# A minibinder against a Dialister pyridoxamine 5'-phosphate oxidase family protein

The target was a pyridoxamine 5'-phosphate oxidase family protein from Dialister.

Target sequence: MAAAERIAEYLKQCGVFYLATLDGIWPRLRPMNNVCVCGGVIHFLFNKDDEIYGQLLLNDRAEICATHPDQSNICISCKLREDKGEEPRRAMLRSCEESLDGIRKDGRYTVFRLASGNAVITDFTGKTEEIEL

Starting binder sequence: SIKEMIKEIKRLIKEAKKEQKRFLKEIKKAIQAVKKDDKLDEKEKKKRIFELNREAMAVKAYHRLHIRFLHRVLKKLKELYAKKGN

The predicted pose of the binder on its target:
């Protein structure tokens, strides 16, 4: 399984993952739950009306961390870039079965691709695995 | 001045590291308290520990990004200071 597919599936299994973005010098943190892969690249769902959209446009660096039910965890240091293509948008809509009405009603959505990143998975014994994305 | 900005960024890095350590230590203490609580069955212990580990990961996401950003700012300030003849 390619790295992007493996990590996206891992994040889906976590259910909730946390995204930190920069607002000037201060981080802002929120929980997220939508992720998909398109063209071998991980994508995340955002609403353009949220402050996070502007934050990522001004500074594309982010940290994503989550806990897996198997007691492992992940931290991803990455850059996120808006992807305005039709294919990533359709891939995300297919992946977001439960939130489609919310997305359409709450204004405009967009997807950001994980342009580059490094994931570190730590299992319950403390053993680590590094995965380049 | 650039020198004063360097001093302030170094201070913020130290404070961010201390704050991260404090939050993670408190979460670790909470996990140990759950493990030792005889009034909880094993299913409830697992649930509470999972939620506490989620909080620890939220703390990590916040502080990793903050500290890494402050280090990038520090590096840039040091480069500017060196170019201006110290």
């Amino acid at each position: 399984m390619a790295a992007a597919e493996r990590i996206a599936e891992y994040l889906k299994q976590c259910g909730v993952f946390y995204l930190a973005t920069l607002d000037g010098i201060w981080p802002r943190l929120r929980p997220m739950n939508n992720v998909c892969v398109c063209g071998g690249v991980i994508h995340f769902l955002f609403n353009k009306d949220d402050e996070i959209y502007g934050q990522l446009l001004l500074n594309d660096r982010a940290e994503i961390c989550a806990t897996h039910p198997d007691q492992s965890n992940i931290c991803i240091s990455c850059k996120l870039r808006e992807d305005k293509g039709e294919e990533p948008r359709r891939a995300m809509l297919r992946s977001c079965e439960e939130s489609l009405d919310g997305i359409r009603k709450d204004g405009r959505y967009t997807v950001f691709r994980l342009a580059s990143g490094n994931a570190v998975i730590t299992d319950f014994t403390g053993k680590t695995e590094e995965i380049e994305l | 001045s650039i020198k004063e900005m360097i001093k302030e960024i170094k201070r913020l890095i130290k404070e961010a590291k201390k704050e991260q350590k404090r939050f993670l230590k408190e979460i670790k203490k909470a996990i140990q308290a759950v493990k030792k609580d005889d009034k909880l069955d094993e299913k409830e212990k697992k649930k509470r520990i999972f939620e506490l580990n989620r909080e620890a990961m939220a703390v990590k996401a916040y502080h990793r990004l903050h500290i890494r950003f402050l280090h990038r700012v520090l590096k840039k300030l040091k480069e500017l200071y060196a170019k201006k003849g110290n």

All structures and binding outcomes were computed predictions, with no experiments behind them.

## Charged and nonpolar contacts along binder helix 2

The first variant changed R to Y at position 64 of the starting binder, the initial parent. R64 had formed a salt bridge with target E63, hydrogen bonded to S77 and rested against E63 and C75. If tested, the variant was expected to fall far behind the parent. No reliable bound arrangement emerged, perhaps because a rigid aromatic ring fitted poorly beside the acidic E63.

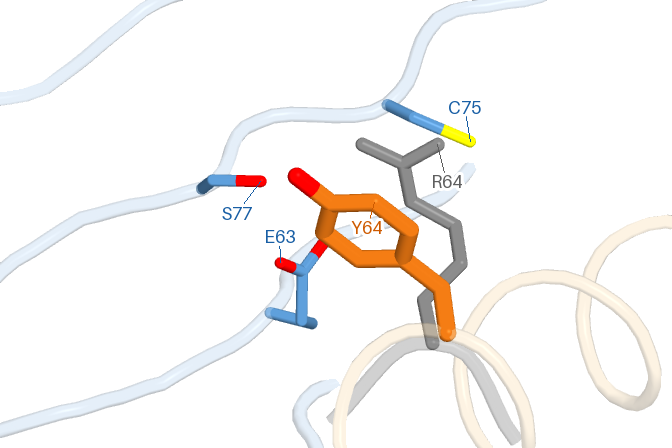
R (gray) to Y (orange) at position 64, laid onto the parent's pose, with target E63, C75 and S77 in blue. Dashes in these pictures mark polar contacts in a single prediction; the description keeps to bonds found in a majority of the models.

The next variant combined R to Y at position 54 with R to N at position 68. R54 had hydrogen bonded to the backbone of target C14 and touched V16, while R68 had paired with target E63 and hydrogen bonded to S77. With these substitutions, the binder was predicted to bind far less tightly, and it could not be placed with confidence. Lost polar contacts were a plausible cause, but the substitutions could not be judged separately.

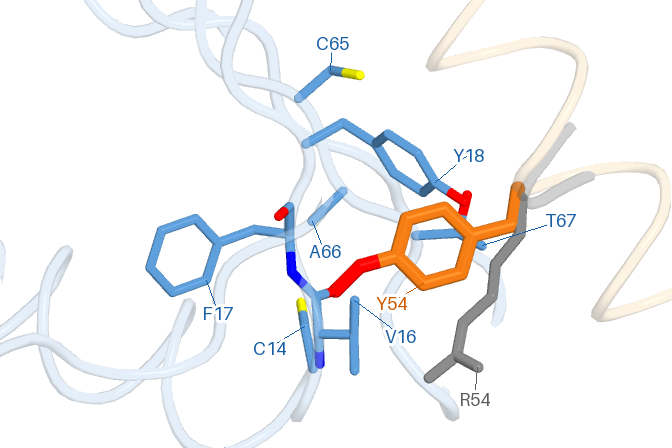
R to Y at position 54, with target residues including C14, V16, Y18 and T67.

L to V at position 65 altered a side chain that lay against target A20, T21, L22, A62 and E63. Predicted affinity dropped sharply, and the binding geometry became uncertain. Valine, shorter than leucine and less suited to a helix, probably could not cover this largely nonpolar patch of the target's strands.

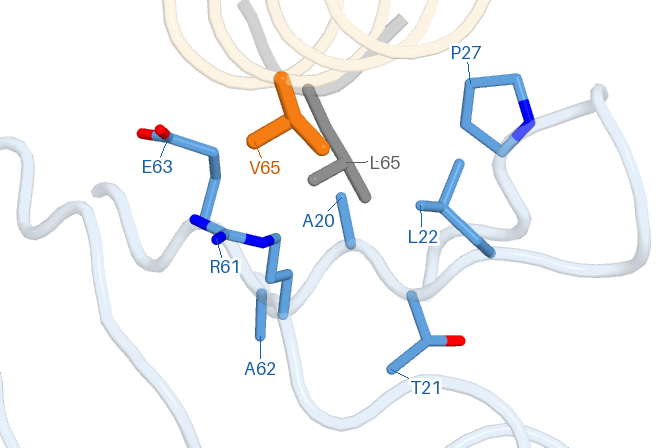
L to V at position 65, laid onto the parent's pose, with target residues including A20, T21, L22 and A62.

H to E at position 66 replaced a ring that sat against target W26 and P27. The computed effect on binding was strongly negative, with no dependable model of the complex. A carboxylate was likely a poor partner for tryptophan and proline rings, which offer little to compensate a charge stripped of water.

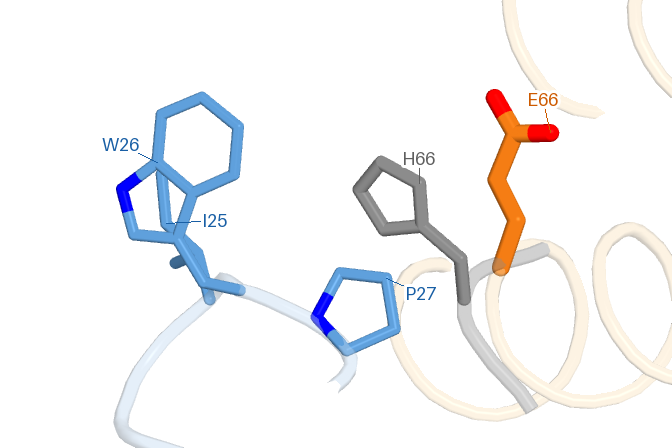
H to E at position 66, with target I25, W26 and P27.

## Opposite target E63 and R61

Another variant of the starting binder paired R to N at position 64 with K to Y at position 84. R64 had engaged target E63, C75 and S77, whereas K84, near the end of helix 2, had no lasting target contact. The prediction was for greatly enhanced binding, and this variant became the parent.

N64 hydrogen bonded to target E63 and packed against it, while Y84 made no consistent contact. Binder N53 and R54 gained packing against target T67, and binder K60 against target C75, although binder L65 lost touch with E63. A compact polar residue at position 64 may have let the helix settle better than arginine or tyrosine did, but its contribution was not isolated from that of Y84.

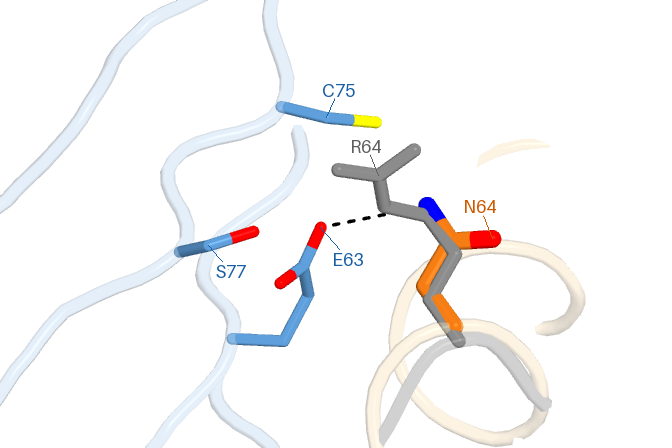
R to N at position 64, with target E63, C75 and S77.

R to Y at position 72 changed a residue that lay against target R61, with the positive charges close together. In a test, this variant was expected to come out ahead, and it became the parent, carrying N64, Y72 and Y84. Y72 kept the packing against R61, probably without the repulsion. Binder L65 and F69 now reached R61 too, and binder H66 gained a hydrogen bond to the backbone of target I25.

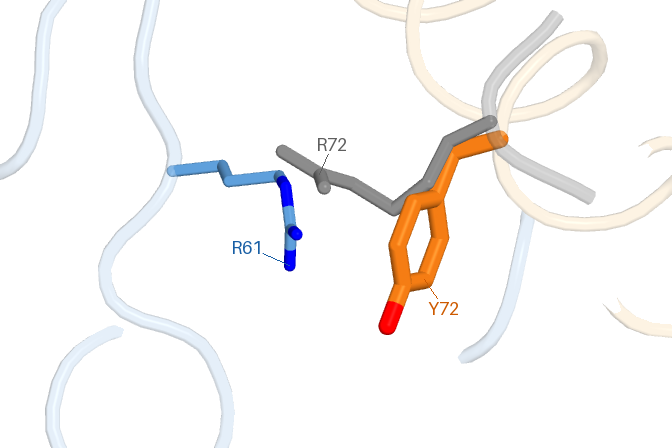
R to Y at position 72, with target R61.

## The surface around target C65 and Y18

A to N at position 61 enlarged a side chain that rested on target C65. With asparagine there, the binder was predicted to hold the target far less tightly, and no convincing complex resulted. The space probably suited a methyl group and could not accommodate a larger amide needing hydrogen bond partners.

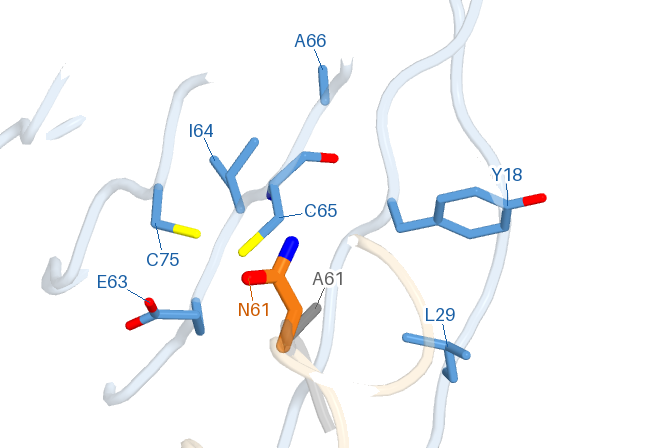
A to N at position 61, laid onto the parent's pose, with target residues including Y18, L29, C65 and C75.

Roughly a helical turn away, A to F at position 58 replaced a residue touching target Y18. Modelled affinity was greatly diminished relative to the parent. F58 reached target Y18, L29 and C65, and some contacts formed elsewhere, including a hydrogen bond from binder R54 to Y18. However, R54 lost its bond to target C14, and binder F50 and N53 lost their packing against target P69 and T67, respectively. The ring seemed to gain its contacts by displacing this end of the interface.

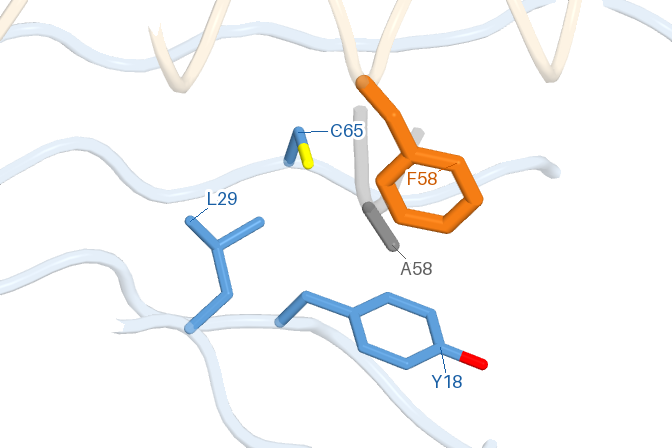
A to F at position 58, with target Y18, L29 and C65.

L to M at position 12 came together with M to R at position 57. L12, on helix 1, had only grazed target I25 and W26, while M57 had lain across target C65, A66, T67 and N73. The predicted effect was strongly negative, leaving the binder's placement unresolved. A charge at the closely packed position 57 was the likelier cause, though neither substitution was examined alone.

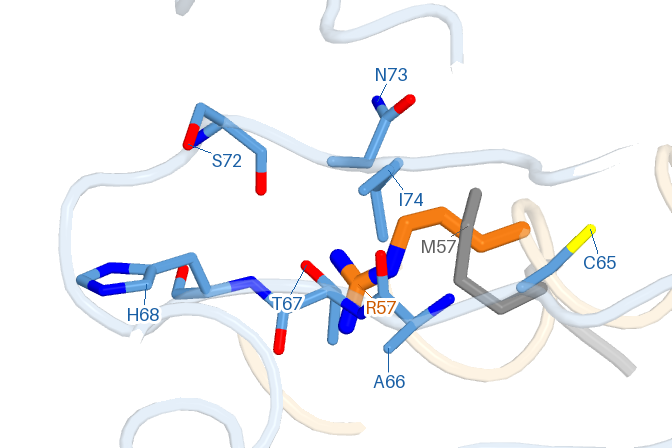
M to R at position 57, laid onto the parent's pose, with target residues including C65, A66, T67 and N73.

R to H at position 54 exchanged the arginine that bonded to the backbone of target C14 and touched V16 and T67. The prediction was for essentially unchanged binding, and the parent was kept. H54 lacked the hydrogen bond but lay against target V16, Y18 and T67. That packing may have compensated, suggesting that neither arginine nor its hydrogen bond was indispensable here.

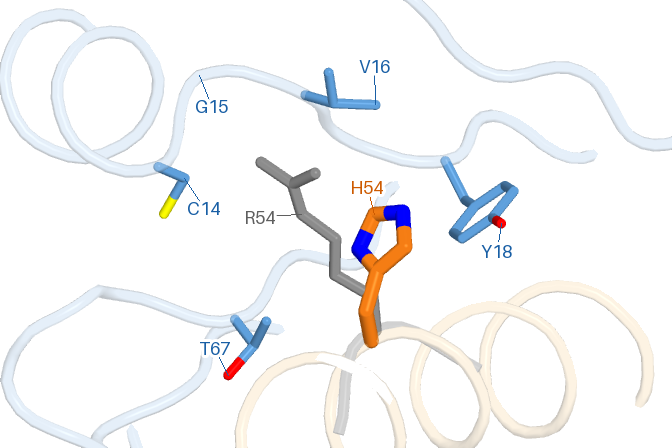
R to H at position 54, with target C14, G15, V16, Y18 and T67.

## The target's L22 patch and P69 edge

The next variant changed L to F at both positions 12 and 65. L12 had brushed target I25 and W26, and L65 had covered target A20, T21, L22, R61 and A62. If tested, the variant was expected to trail the parent.

F12 packed against I25 and W26, and F65 added target P27 and E63. Binder Y62 gained a hydrogen bond to the P27 backbone, but binder R54 gave up target C14 and V16 while gaining Y18, and binder N53 lost its packing against target T67. The extra bulk may have shifted the binder, though either ring could have been responsible.

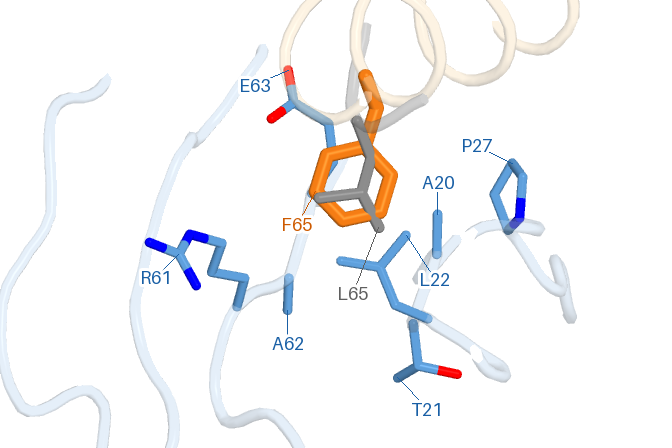
L to F at position 65, with target residues including A20, L22, P27, R61 and E63.

F to Y at position 69 added a hydroxyl to a ring lying against target L22, I25 and R61. With tyrosine, the binder was predicted to bind about as tightly, and the parent stayed. Y69 kept those contacts and hydrogen bonded to target N59. The new bond may simply have replaced bonds to water, for little net gain.

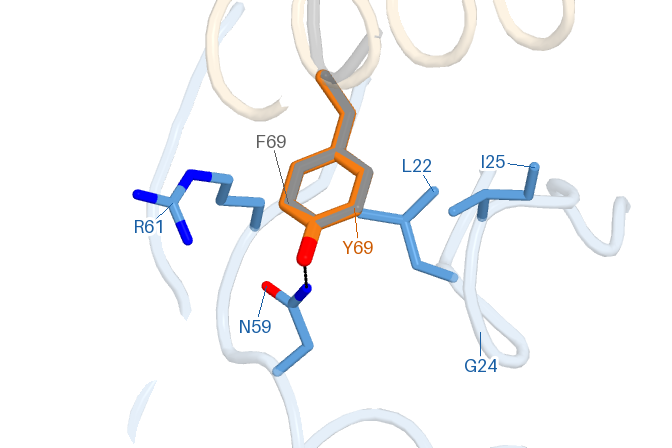
F to Y at position 69, with target L22, G24, I25, N59 and R61.

At the opposite end of the interface, F to R at position 50 replaced a ring that rested on target T67, H68 and P69. Computed affinity fell far below the parent's. R50 found no stable contact, binder R54 lost its hold on target C14 and T67, and binder H66 lost its bond to target I25. The phenyl ring had probably anchored this end and steadied contacts farther along the helix.

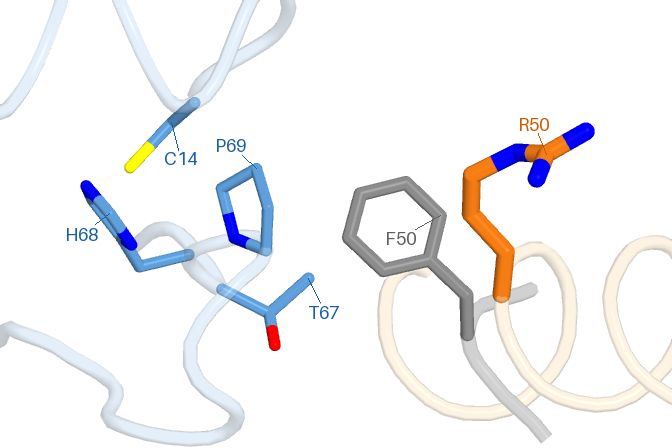
F to R at position 50, with target C14, T67, H68 and P69.

F to W at position 69 enlarged the ring that touched target L22, I25 and R61. The modelled effect on binding was about neutral, and the substitution was not carried forward. W69 retained those partners and reached target N59, while binder Y72 lost contact with R61. The site appeared to accept different aromatic rings as long as they covered the same patch.

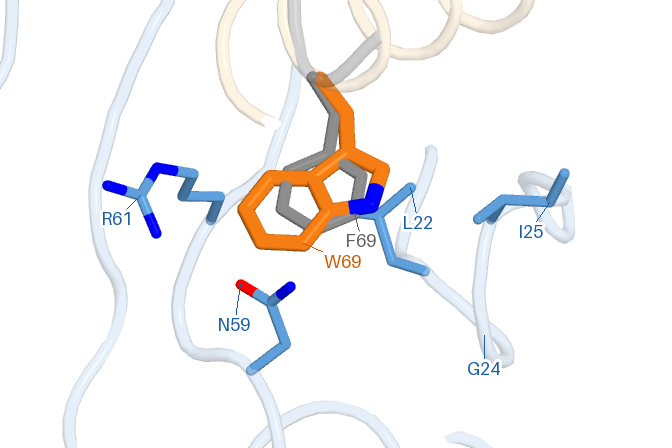
F to W at position 69, with target L22, G24, I25, N59 and R61.

## The strands bearing target T67, P27 and S77

M to N at position 57 was combined with Y to L at position 62. M57 had spanned target C65, A66, T67 and N73, and Y62 had leaned on target P27. The prediction was for greatly reduced binding.

N57 touched C65 and N73 and hydrogen bonded to T67, while L62 met target P27 and R28. Binder F50, N53 and R54 lost contacts with target P69, T67 and C14, respectively. Loss of methionine's nonpolar packing would fit both this result and the earlier one with arginine, but each variant carried another substitution.

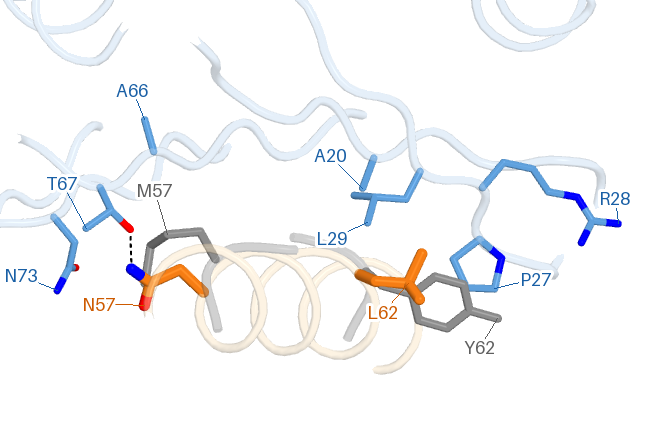
M to N at position 57 and Y to L at position 62, with target residues including P27, R28, T67 and N73.

R to M at position 68 replaced an arginine that formed a salt bridge with target E63, hydrogen bonded to S77 and the A62 backbone, and packed against S77. If tested, this variant was expected to finish far behind the parent. M68 kept only the packing, suggesting that the charged, hydrogen-bonding tip was what mattered. The same loss could have contributed to the earlier result with asparagine here.

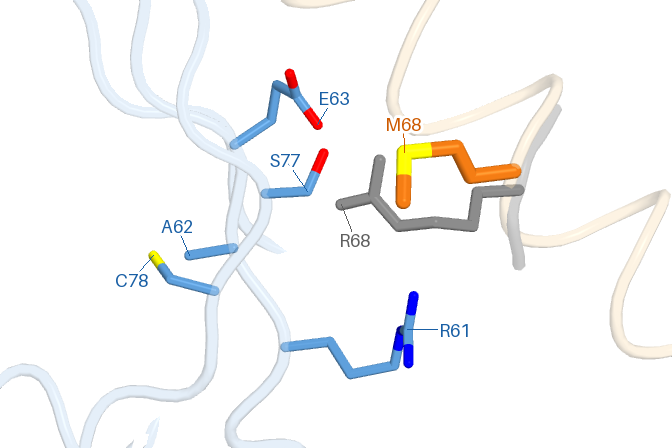
R to M at position 68, with target R61, A62, E63, S77 and C78.

## The whole interface

The best design carried R to N at position 64, R to Y at position 72 and K to Y at position 84. It had a confidently modelled interface and was predicted to bind far better than the starting binder.

Final binder sequence: SIKEMIKEIKRLIKEAKKEQKRFLKEIKKAIQAVKKDDKLDEKEKKKRIFELNREAMAVKAYHNLHIRFLHYVLKKLKELYAKYGN

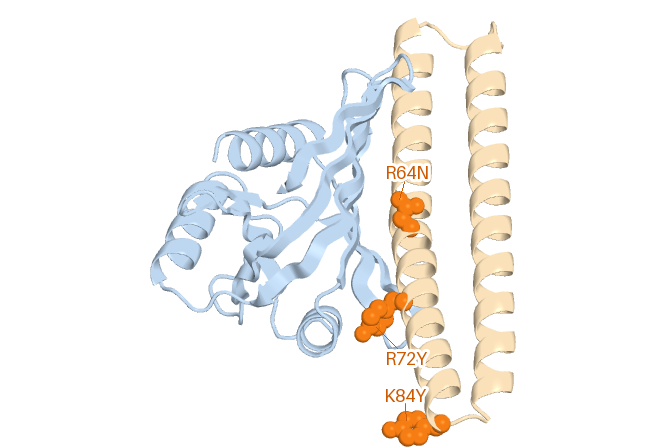
The final complex, with the target pale blue, the binder pale orange and side chains that differ from the start as orange spheres.

The predictions favored a helix lying closely along the target's strands, with nonpolar packing from binder F50, L65 and probably M57, and small alanines at positions 58 and 61. Histidine at position 66 suited target W26 and P27. Position 69 accepted F, Y or W, and position 54 accepted R or H. Facing target E63, the preferred design kept arginine at position 68 and had a compact amide at position 64, the latter assessed only alongside Y84. Facing target R61, neutral tyrosine was favored over arginine at position 72.

The predictions disfavored tyrosine at position 64, larger residues at 58 or 61, a shorter one at 65, arginine at 50, glutamate at 66 and loss of the arginine at 68. Extra contacts alone did not improve predicted binding, particularly when they came at the expense of contacts elsewhere along the helix.